A protein surface that mixes exposed hydrophobic side chains with charges of both signs poses an awkward problem. A binder gains by covering the greasy parts, but each charged group it covers along the way loses water and needs a new partner. The site considered here, on mannose-6-phosphate isomerase, was such a surface, and the binder was a nanobody of 114 residues. All structures and outcomes described here were computed, and none was measured in an experiment.

Target sequence: MKRNHLLTTGALCLALAAASCCRQAPAPQAKASAEPVSLKDHGAEPTVLNIESHTLANENFRTALWTGSNLQVTLMAIPAGGDVGLEQHHDIDQFLRVEEGTARVMMGDSEDNLDFVREVSDDYAILVPAGKWHNIVNTGDKPLKIYSIYAPAEHPHGTVHKTRQEAMEAEHHH

Starting nanobody: QVQLQESGGGLVQAGGSLRLSCAASGSIISNNIAGWYRQAPGKQREFVAISYKTSIDYAGSVKGRFTISRDNAKNTVYLQMNSLEPEDTAVYYCNVYYRSINYWGQGTQVTVSA

Backbone model:
């Protein structure tokens, strides 16, 4: 019969000895003190929130977080292999910030020639001038977590698109 | 169907050099975004270099050491990696963005020993 105990015990003893010898310090803890998030459009009410926690907690393709008179904050989660979608905003400047993941930013003066190409990751800001064609493509293998500020608002108050397909269909029906 | 094949990976000592190649099926390199990405064990895939027309960009950690280039006649993109460091150890992936789809190769292992 197999003597797994003898061979396994020998290897286990070496592994346990190495583990005991090398590790007693606790691993760095993730930021466990993150507050609960509320993924709703807070409208034009005075609001203070942790933007990183809200951006990381969002799982929708787009969630409007705050919509006021002169700007709008949205959260986006872009799945691996996905993108925001090629678009242009004639009278809106847009700020985006990557909170987690890697992305390719493409911009240009025509939808057929996005010749400004840059790669971004955590903590990068992306500034899109009004009238510039642009897309943001997830180049990582995990969800890309970003927040965006439109000045002025681009989407209706309370907009939620669970998927890119929902977002594209909403644009088509407008 | 677009297919990408990386080559040129291997084991090298710190301070050494490698040249990665990515051969693409069809004539898709000359007019499309092409780049290199890498993934170390336990980490997310990260950007290394990208080329499109006159636009070239590098990750900060490789700038000055790595050079992306193209050979349109051979439908190939290259990554020249100089002054390699142990933290450059990863699987390196070729990427081409064609008709709004990212195509990825299977990857080539680069291992830099101290």
């Amino acid at each position: 019969m197999k003597r797994n105990h003898l061979l396994t015990t020998g290897a286990l003893c070496l592994a346990l000895a190495a583990a005991s010898c090398c590790r007693q310090a606790p691993a760095p803890q993730a930021k466990a003190s993150a507050e609960p998030v509320s993924l709703k459009d807070h409208g034009a009410e005075p609001t203070v929130l942790n933007i990183e926690s809200h951006t990381l907690a969002n799982e929708n393709f787009r969630t409007a977080l705050w919509t006021g008179s002169n700007l709008q904050v949205t959260l986006m989660a872009i799945p691996a292999g996905g993108d925001v979608g090629l678009e242009q905003h004639h009278d809106i400047d847009q700020f985006l910030r990557v909170e987690e993941g890697t992305a390719r930013v493409m911009m240009g003066d025509s939808e057929d020639n996005l010749d400004f190409v840059r790669e971004v990751s955590d903590d990068y800001a992306i500034l899109v001038p009004a009238g510039k064609w642009h897309n943001i493509v997830n180049t990582g293998d995990k969800p890309l977590k970003i927040y965006s500020i439109y000045a002025p608002a681009e989407h209706p108050h309370g907009t939620v698109h669970k998927t890119r397909q929902e977002a594209m269909e909403a644009e088509h029906h407008h | 169907q677009v297919q990408l094949q990386e080559s040129g990976g291997g084991l090298v000592q710190a301070g050494g050099s490698l040249r990665l190649s990515c051969a693409a099926s069809g004539s898709i390199i000359s007019n499309n975004i092409a780049g290199w990405y890498r993934q170390a064990p336990g980490k997310q895939r990260e950007f290394v270099a990208i080329s499109y027309k006159t636009s070239i960009d590098y990750a900060g950690s490789v700038k000055g050491r790595f050079t992306i280039s193209r050979d349109n006649a051979k439908n190939t993109v290259y990554l020249q990696m100089n002054s390699l460091e142990p933290e450059d150890t990863a699987v390196y992936y070729c990427n081409v963005y064609y008709r709004s789809i990212n195509y990825w190769g299977q990857g080539t292992q680069v291992t830099v020993s101290a």

Residues are numbered sequentially along each chain, without an antibody numbering scheme. The site lay on strands carrying the target's R104, M106, V117, R118, E119, N135 and V137, with loops around L114, D115 and T139 at its edges. The starting nanobody met it with all three CDRs and part of the framework. Each design made one replacement in the baseline, meaning the best design up to that point.

The first design changed I to T at position 50, in CDR2, where the isoleucine rested against the target's R104 and V117. It ranked lower than the baseline. No reliable pose emerged, so the threonine's contacts could not be read. Threonine keeps the branched shape but is smaller and carries a hydroxyl, and it probably offered less nonpolar surface to the valine and the arginine's aliphatic stem.

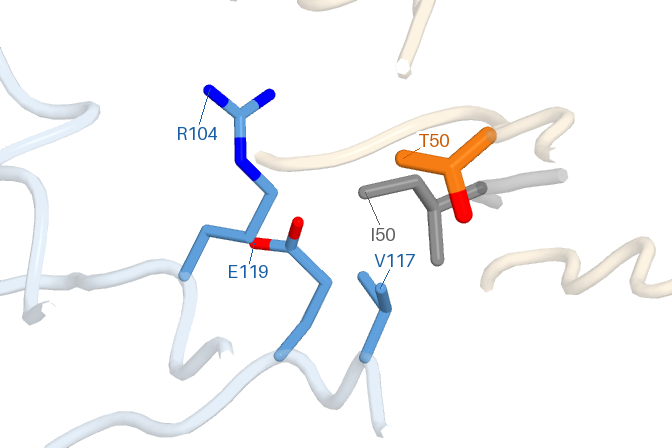
I to T at position 50 beside the target's R104, V117 and E119, with the old side chain gray, the new one orange and target residues blue. Throughout, dashed lines are the polar contacts of just the one model drawn; the text goes by what most predictions agree on, which may be fewer bonds.

The same isoleucine, with its contacts to R104 and V117, was then exchanged for a longer side chain, I to Q at position 50. This was a much poorer predicted binder, again without a dependable pose. A flexible amide would presumably be costly to bury where a compact hydrocarbon had fitted.

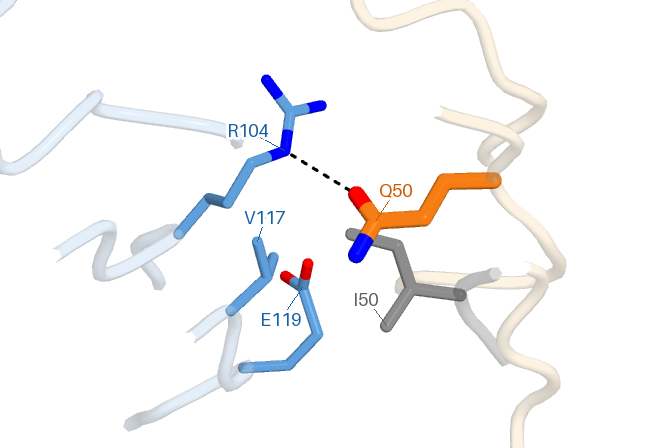
I to Q at position 50, shown with the target's R104, V117 and E119.

Replacing I with D at position 50 put a negative charge on the residue that had lain against R104 and V117. The design was far inferior by the score, and the model could not place it with confidence. An acid near an arginine can look attractive, but it would also have been near the target's valine and its E119. Taken together, the polar replacements suggested that this position needed hydrophobic packing, and the isoleucine stayed.

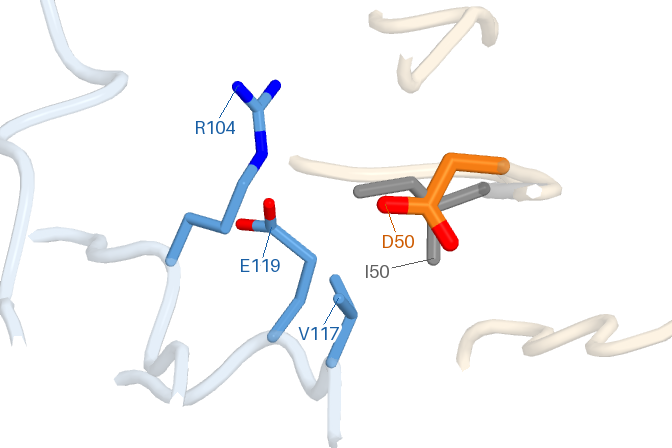
I to D at position 50, with the variant laid onto the earlier design's pose and the target's R104, V117 and E119 drawn.

In CDR3, the nanobody's Y97 covered the target's M106 and V137, and the next design changed Y to L at position 97. The replacement was predicted to impair binding severely. With no trustworthy pose to inspect, I could only infer that leucine, although hydrophobic, lacked the reach and broad face of the ring.

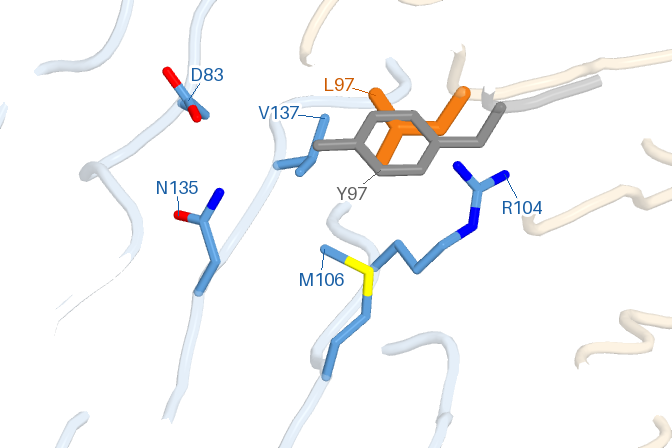
Y to L at position 97 among the target's D83, R104, M106, N135 and V137.

The CDR1 residue I33 touched the target's R104, M106 and V117, and it was enlarged by replacing I with W at position 33. This design ranked far lower and had no well-defined binding pose. The likely trouble was size, since an indole may not fit where isoleucine already touched the target on several sides.

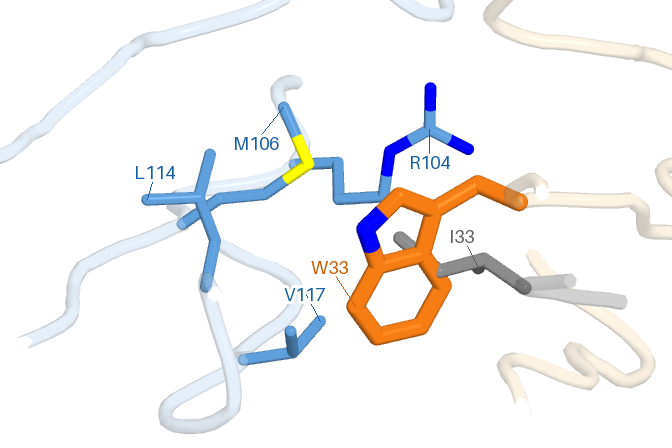
I to W at position 33, with the target's R104, M106, L114 and V117.

Next came N to D at position 102, in CDR3, where the asparagine made a hydrogen bond to the target's R104. The result was a better predicted binder, and it became the baseline. The aspartate formed a salt bridge with R104, and the nanobody's Y97 now also leaned on that arginine. At the periphery, framework Y37 lost its packing on the target's T139, and Q44 lost its contact with K142. The gain probably came from adding a complementary charge, with almost no change in shape, at a position already pointing at the arginine.

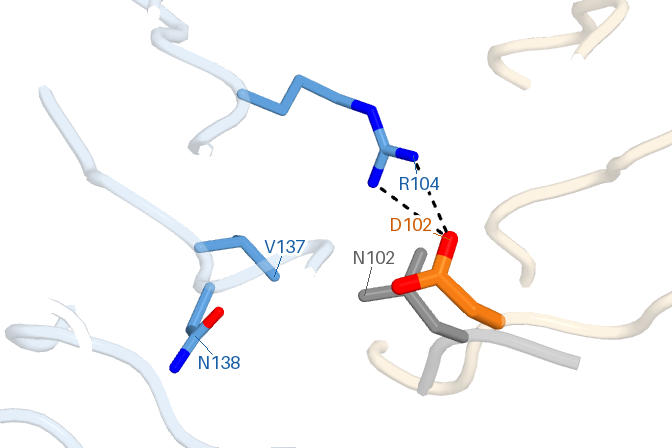
N to D at position 102 alongside the target's R104, V137 and N138.

With D102 in place, the following design changed Y to K at position 98, a CDR3 residue that had no persistent contact with the target. It was inferior by the score. The lysine had no lasting contact either, while the nanobody's Y52 came away from the target's L114 and Q44 returned to K142. These contacts did not clearly explain the result, though the tyrosine may have helped to shape the loop.

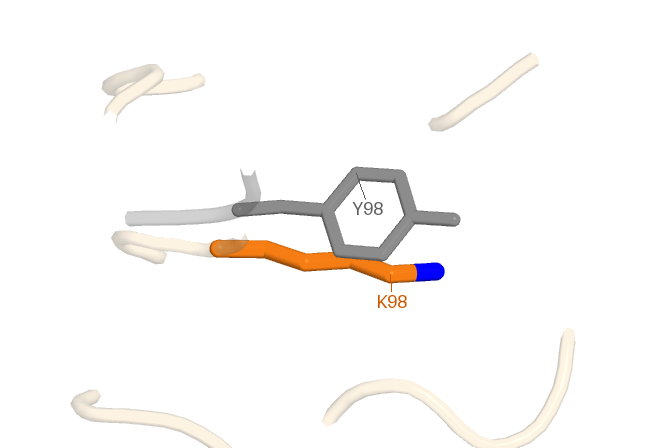
Y to K at position 98, with no target residue near enough to be drawn.

The nanobody's D57, in CDR2, lay against the target's R118, and replacing D with E at position 57 lengthened it while keeping the charge. This was predicted to impair binding. The glutamate only grazed V117 and R118. Framework contacts with the target's T139 and D141 reappeared, but the nanobody's Y52 lost L114 and its Y97 lost V137. The extra methylene seemed to fit less well, perhaps shifting the binder toward the edge of the site.

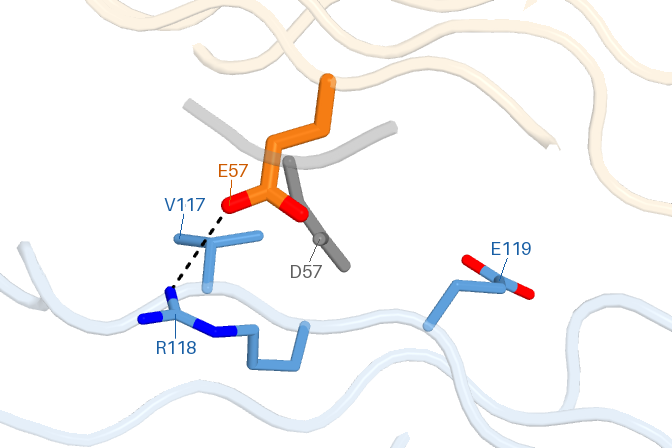
D to E at position 57 next to the target's V117, R118 and E119.

Also in CDR2, Y52 spread over the target's L114, D115 and V117. Changing Y to S at position 52 removed the ring, and the design ranked higher, becoming the new baseline. The serine sat against D115 and made a hydrogen bond to its backbone. Around it, the nanobody's I33 gained L114, Y37 regained T139, and Y97 formed a hydrogen bond to N135. In exchange, I33 lost R104, K53 lost its hydrogen bond to N113, and Y97 eased off V137. My reading was that a small hydroxyl-bearing residue let CDR2 settle against the target's main chain, although the wider rearrangement may also have contributed.

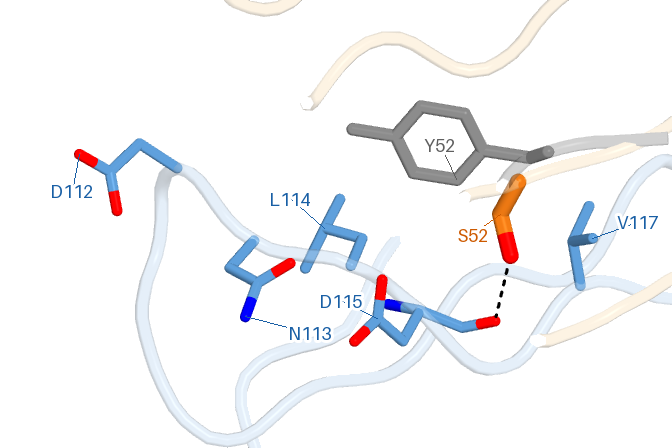
Y to S at position 52 with the target's D112, N113, L114, D115 and V117.

On the baseline carrying S52 and D102, the next replacement was S to D at position 55, where the CDR2 serine was hydrogen bonded to the target's R118. The design was superior by the score and was carried forward. The aspartate made a salt bridge with R118, packed against V117 and formed a hydrogen bond to the V117 backbone, and the nanobody's S52 now reached V117 too. As at position 102, a neutral partner of an arginine had become a short acidic one, which plausibly strengthened an interaction whose geometry was already suitable.

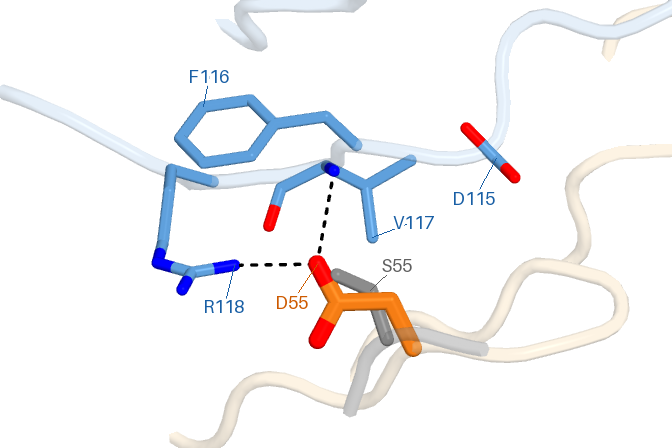
S to D at position 55, shown with the target's D115, F116, V117 and R118.

By this stage the nanobody's Y97 contacted the target's R104, M106 and V137 and made a hydrogen bond to N135. Replacing Y with R at position 97 gave a much poorer predicted binder, for which no convincing pose was found. Arginine has length and can donate hydrogen bonds, but it would have traded an aromatic face for a positive charge beside R104, probably a bad exchange over a largely hydrophobic patch.

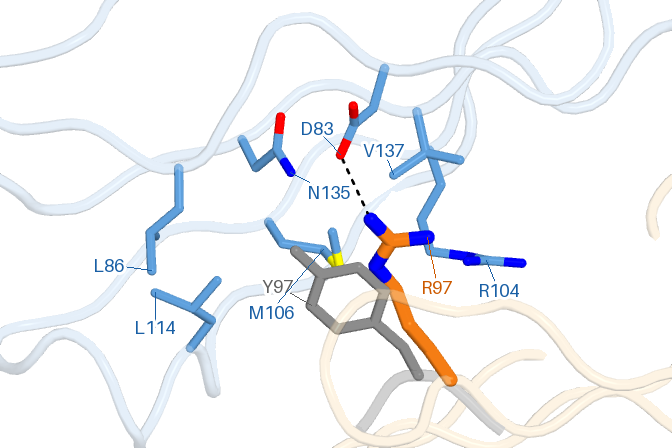
Y to R at position 97 amid the target's D83, L86, R104, M106, L114, N135 and V137.

Another design changed D to P at position 55, where the aspartate paired with the target's R118 and engaged both V117 and its backbone. It ranked far below the baseline. The proline kept no regular contact with the target, and the nanobody's S52 lost its hold on D115 and V117, while only the peripheral contact of Q44 with K142 was gained. Proline has no charge or backbone NH and restricts the main chain, so it likely disturbed this stretch of CDR2 as well as removing the salt bridge.

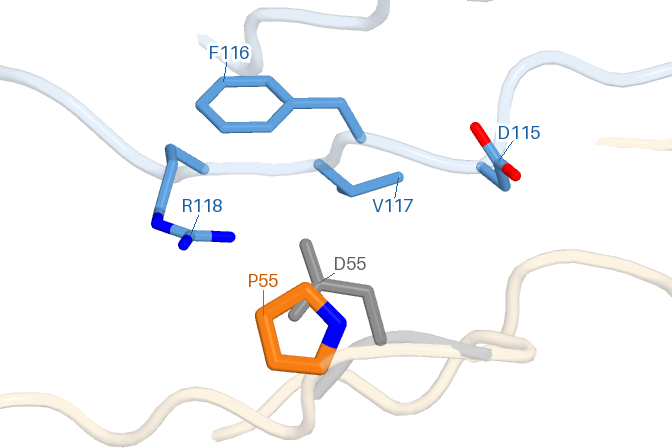
D to P at position 55 beside the target's D115, F116, V117 and R118.

The nanobody's D102, salt bridged to the target's R104, was then shortened by replacing D with A at position 102. This was predicted to impair binding greatly. The alanine merely brushed V137. The nanobody's I33 regained contact with R104, but its D57 lost a hydrogen bond that the baseline made to the backbone of E119. Together with the asparagine comparison, this suggested that R104 needed a polar partner here, preferably a charged one.

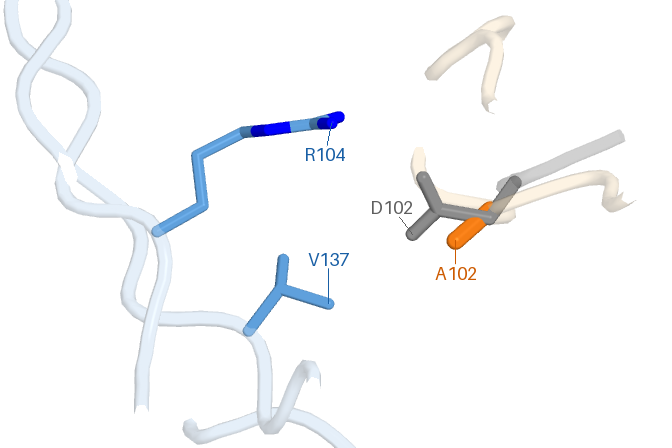
D to A at position 102 with the target's R104 and V137.

In the baseline, the nanobody's S52 touched the target's D115 and V117 and was hydrogen bonded to the D115 backbone. The change of S to H at position 52 proved far inferior by the score. Histidine kept only the V117 contact. Nearby, the nanobody's T54 lost its hydrogen bond to D115, D55 lost its packing on V117, and D57 lost the E119 backbone. The contacts of I33 with R104 and K53 with N113 returned, both features of the designs with tyrosine here. A ring at this position seemed to keep CDR2 from seating closely.

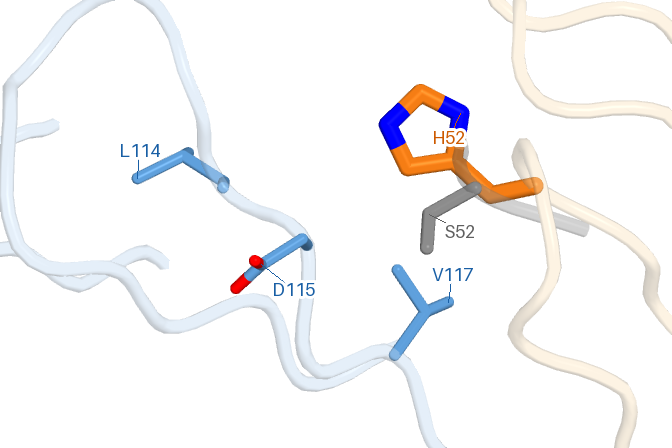
S to H at position 52 near the target's L114, D115 and V117.

The replacement of Y with L at position 97 was also tried on this baseline, where the tyrosine contacted the target's R104, M106, V137 and N135. It again ranked far lower. This time a pose could be read: leucine touched only M106, and the nanobody's S52 slipped off V117. That supported the inference that tyrosine was valuable for spanning the patch and presenting a hydroxyl at its edge.

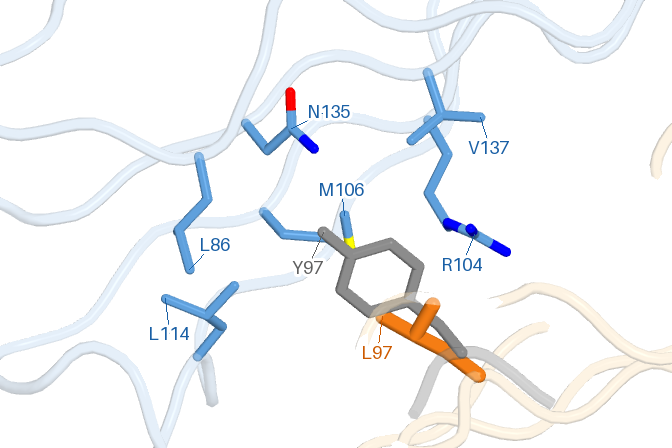
Y to L at position 97, shown with the target's L86, R104, M106, L114, N135 and V137.

The best design overall combined N to D at position 102, Y to S at position 52 and S to D at position 55. It was a far better predicted binder than the starting nanobody, and its interface was modelled with confidence.

Its sequence: QVQLQESGGGLVQAGGSLRLSCAASGSIISNNIAGWYRQAPGKQREFVAISSKTDIDYAGSVKGRFTISRDNAKNTVYLQMNSLEPEDTAVYYCNVYYRSIDYWGQGTQVTVSA

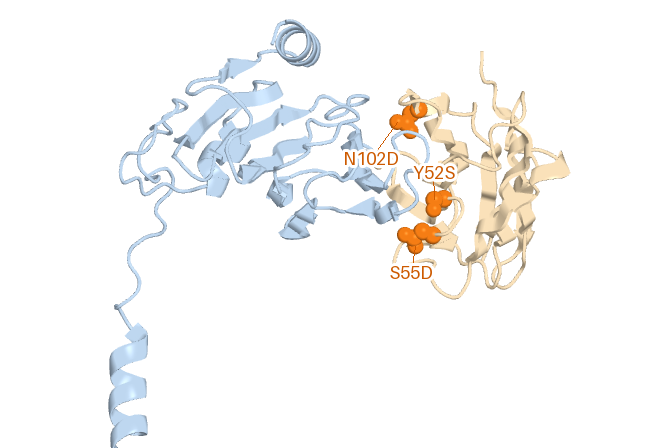
The whole final complex, with the target pale blue, the binder pale orange and the side chains that differ from the start as orange spheres.

For this target, the predictions favored a hydrophobic center flanked by short acids aimed at the arginines. In the center, the binder did best with isoleucine at positions 33 and 50, covering the target's M106, V117 and the stem of R104, and with tyrosine at 97, spanning M106 and V137 and reaching N135. Aspartates at binder positions 102 and 55 paired with the target's R104 and R118. A small serine at 52 met the D115 backbone, and aspartate was preferred to glutamate at 57. The binder's Y37, R45, F47, T54 and N95 also made contacts in the final model, but were never varied.

The predictions disfavored polar or charged residues at binder position 50, a tryptophan at 33, rings at 52, proline at 55, alanine at 102, and leucine or arginine at 97. Even Y98, with no steady target contact, was better kept than changed to lysine. Added negative charge was favored where a neutral side chain already made a hydrogen bond to an arginine, and disfavored where it displaced hydrophobic packing against one.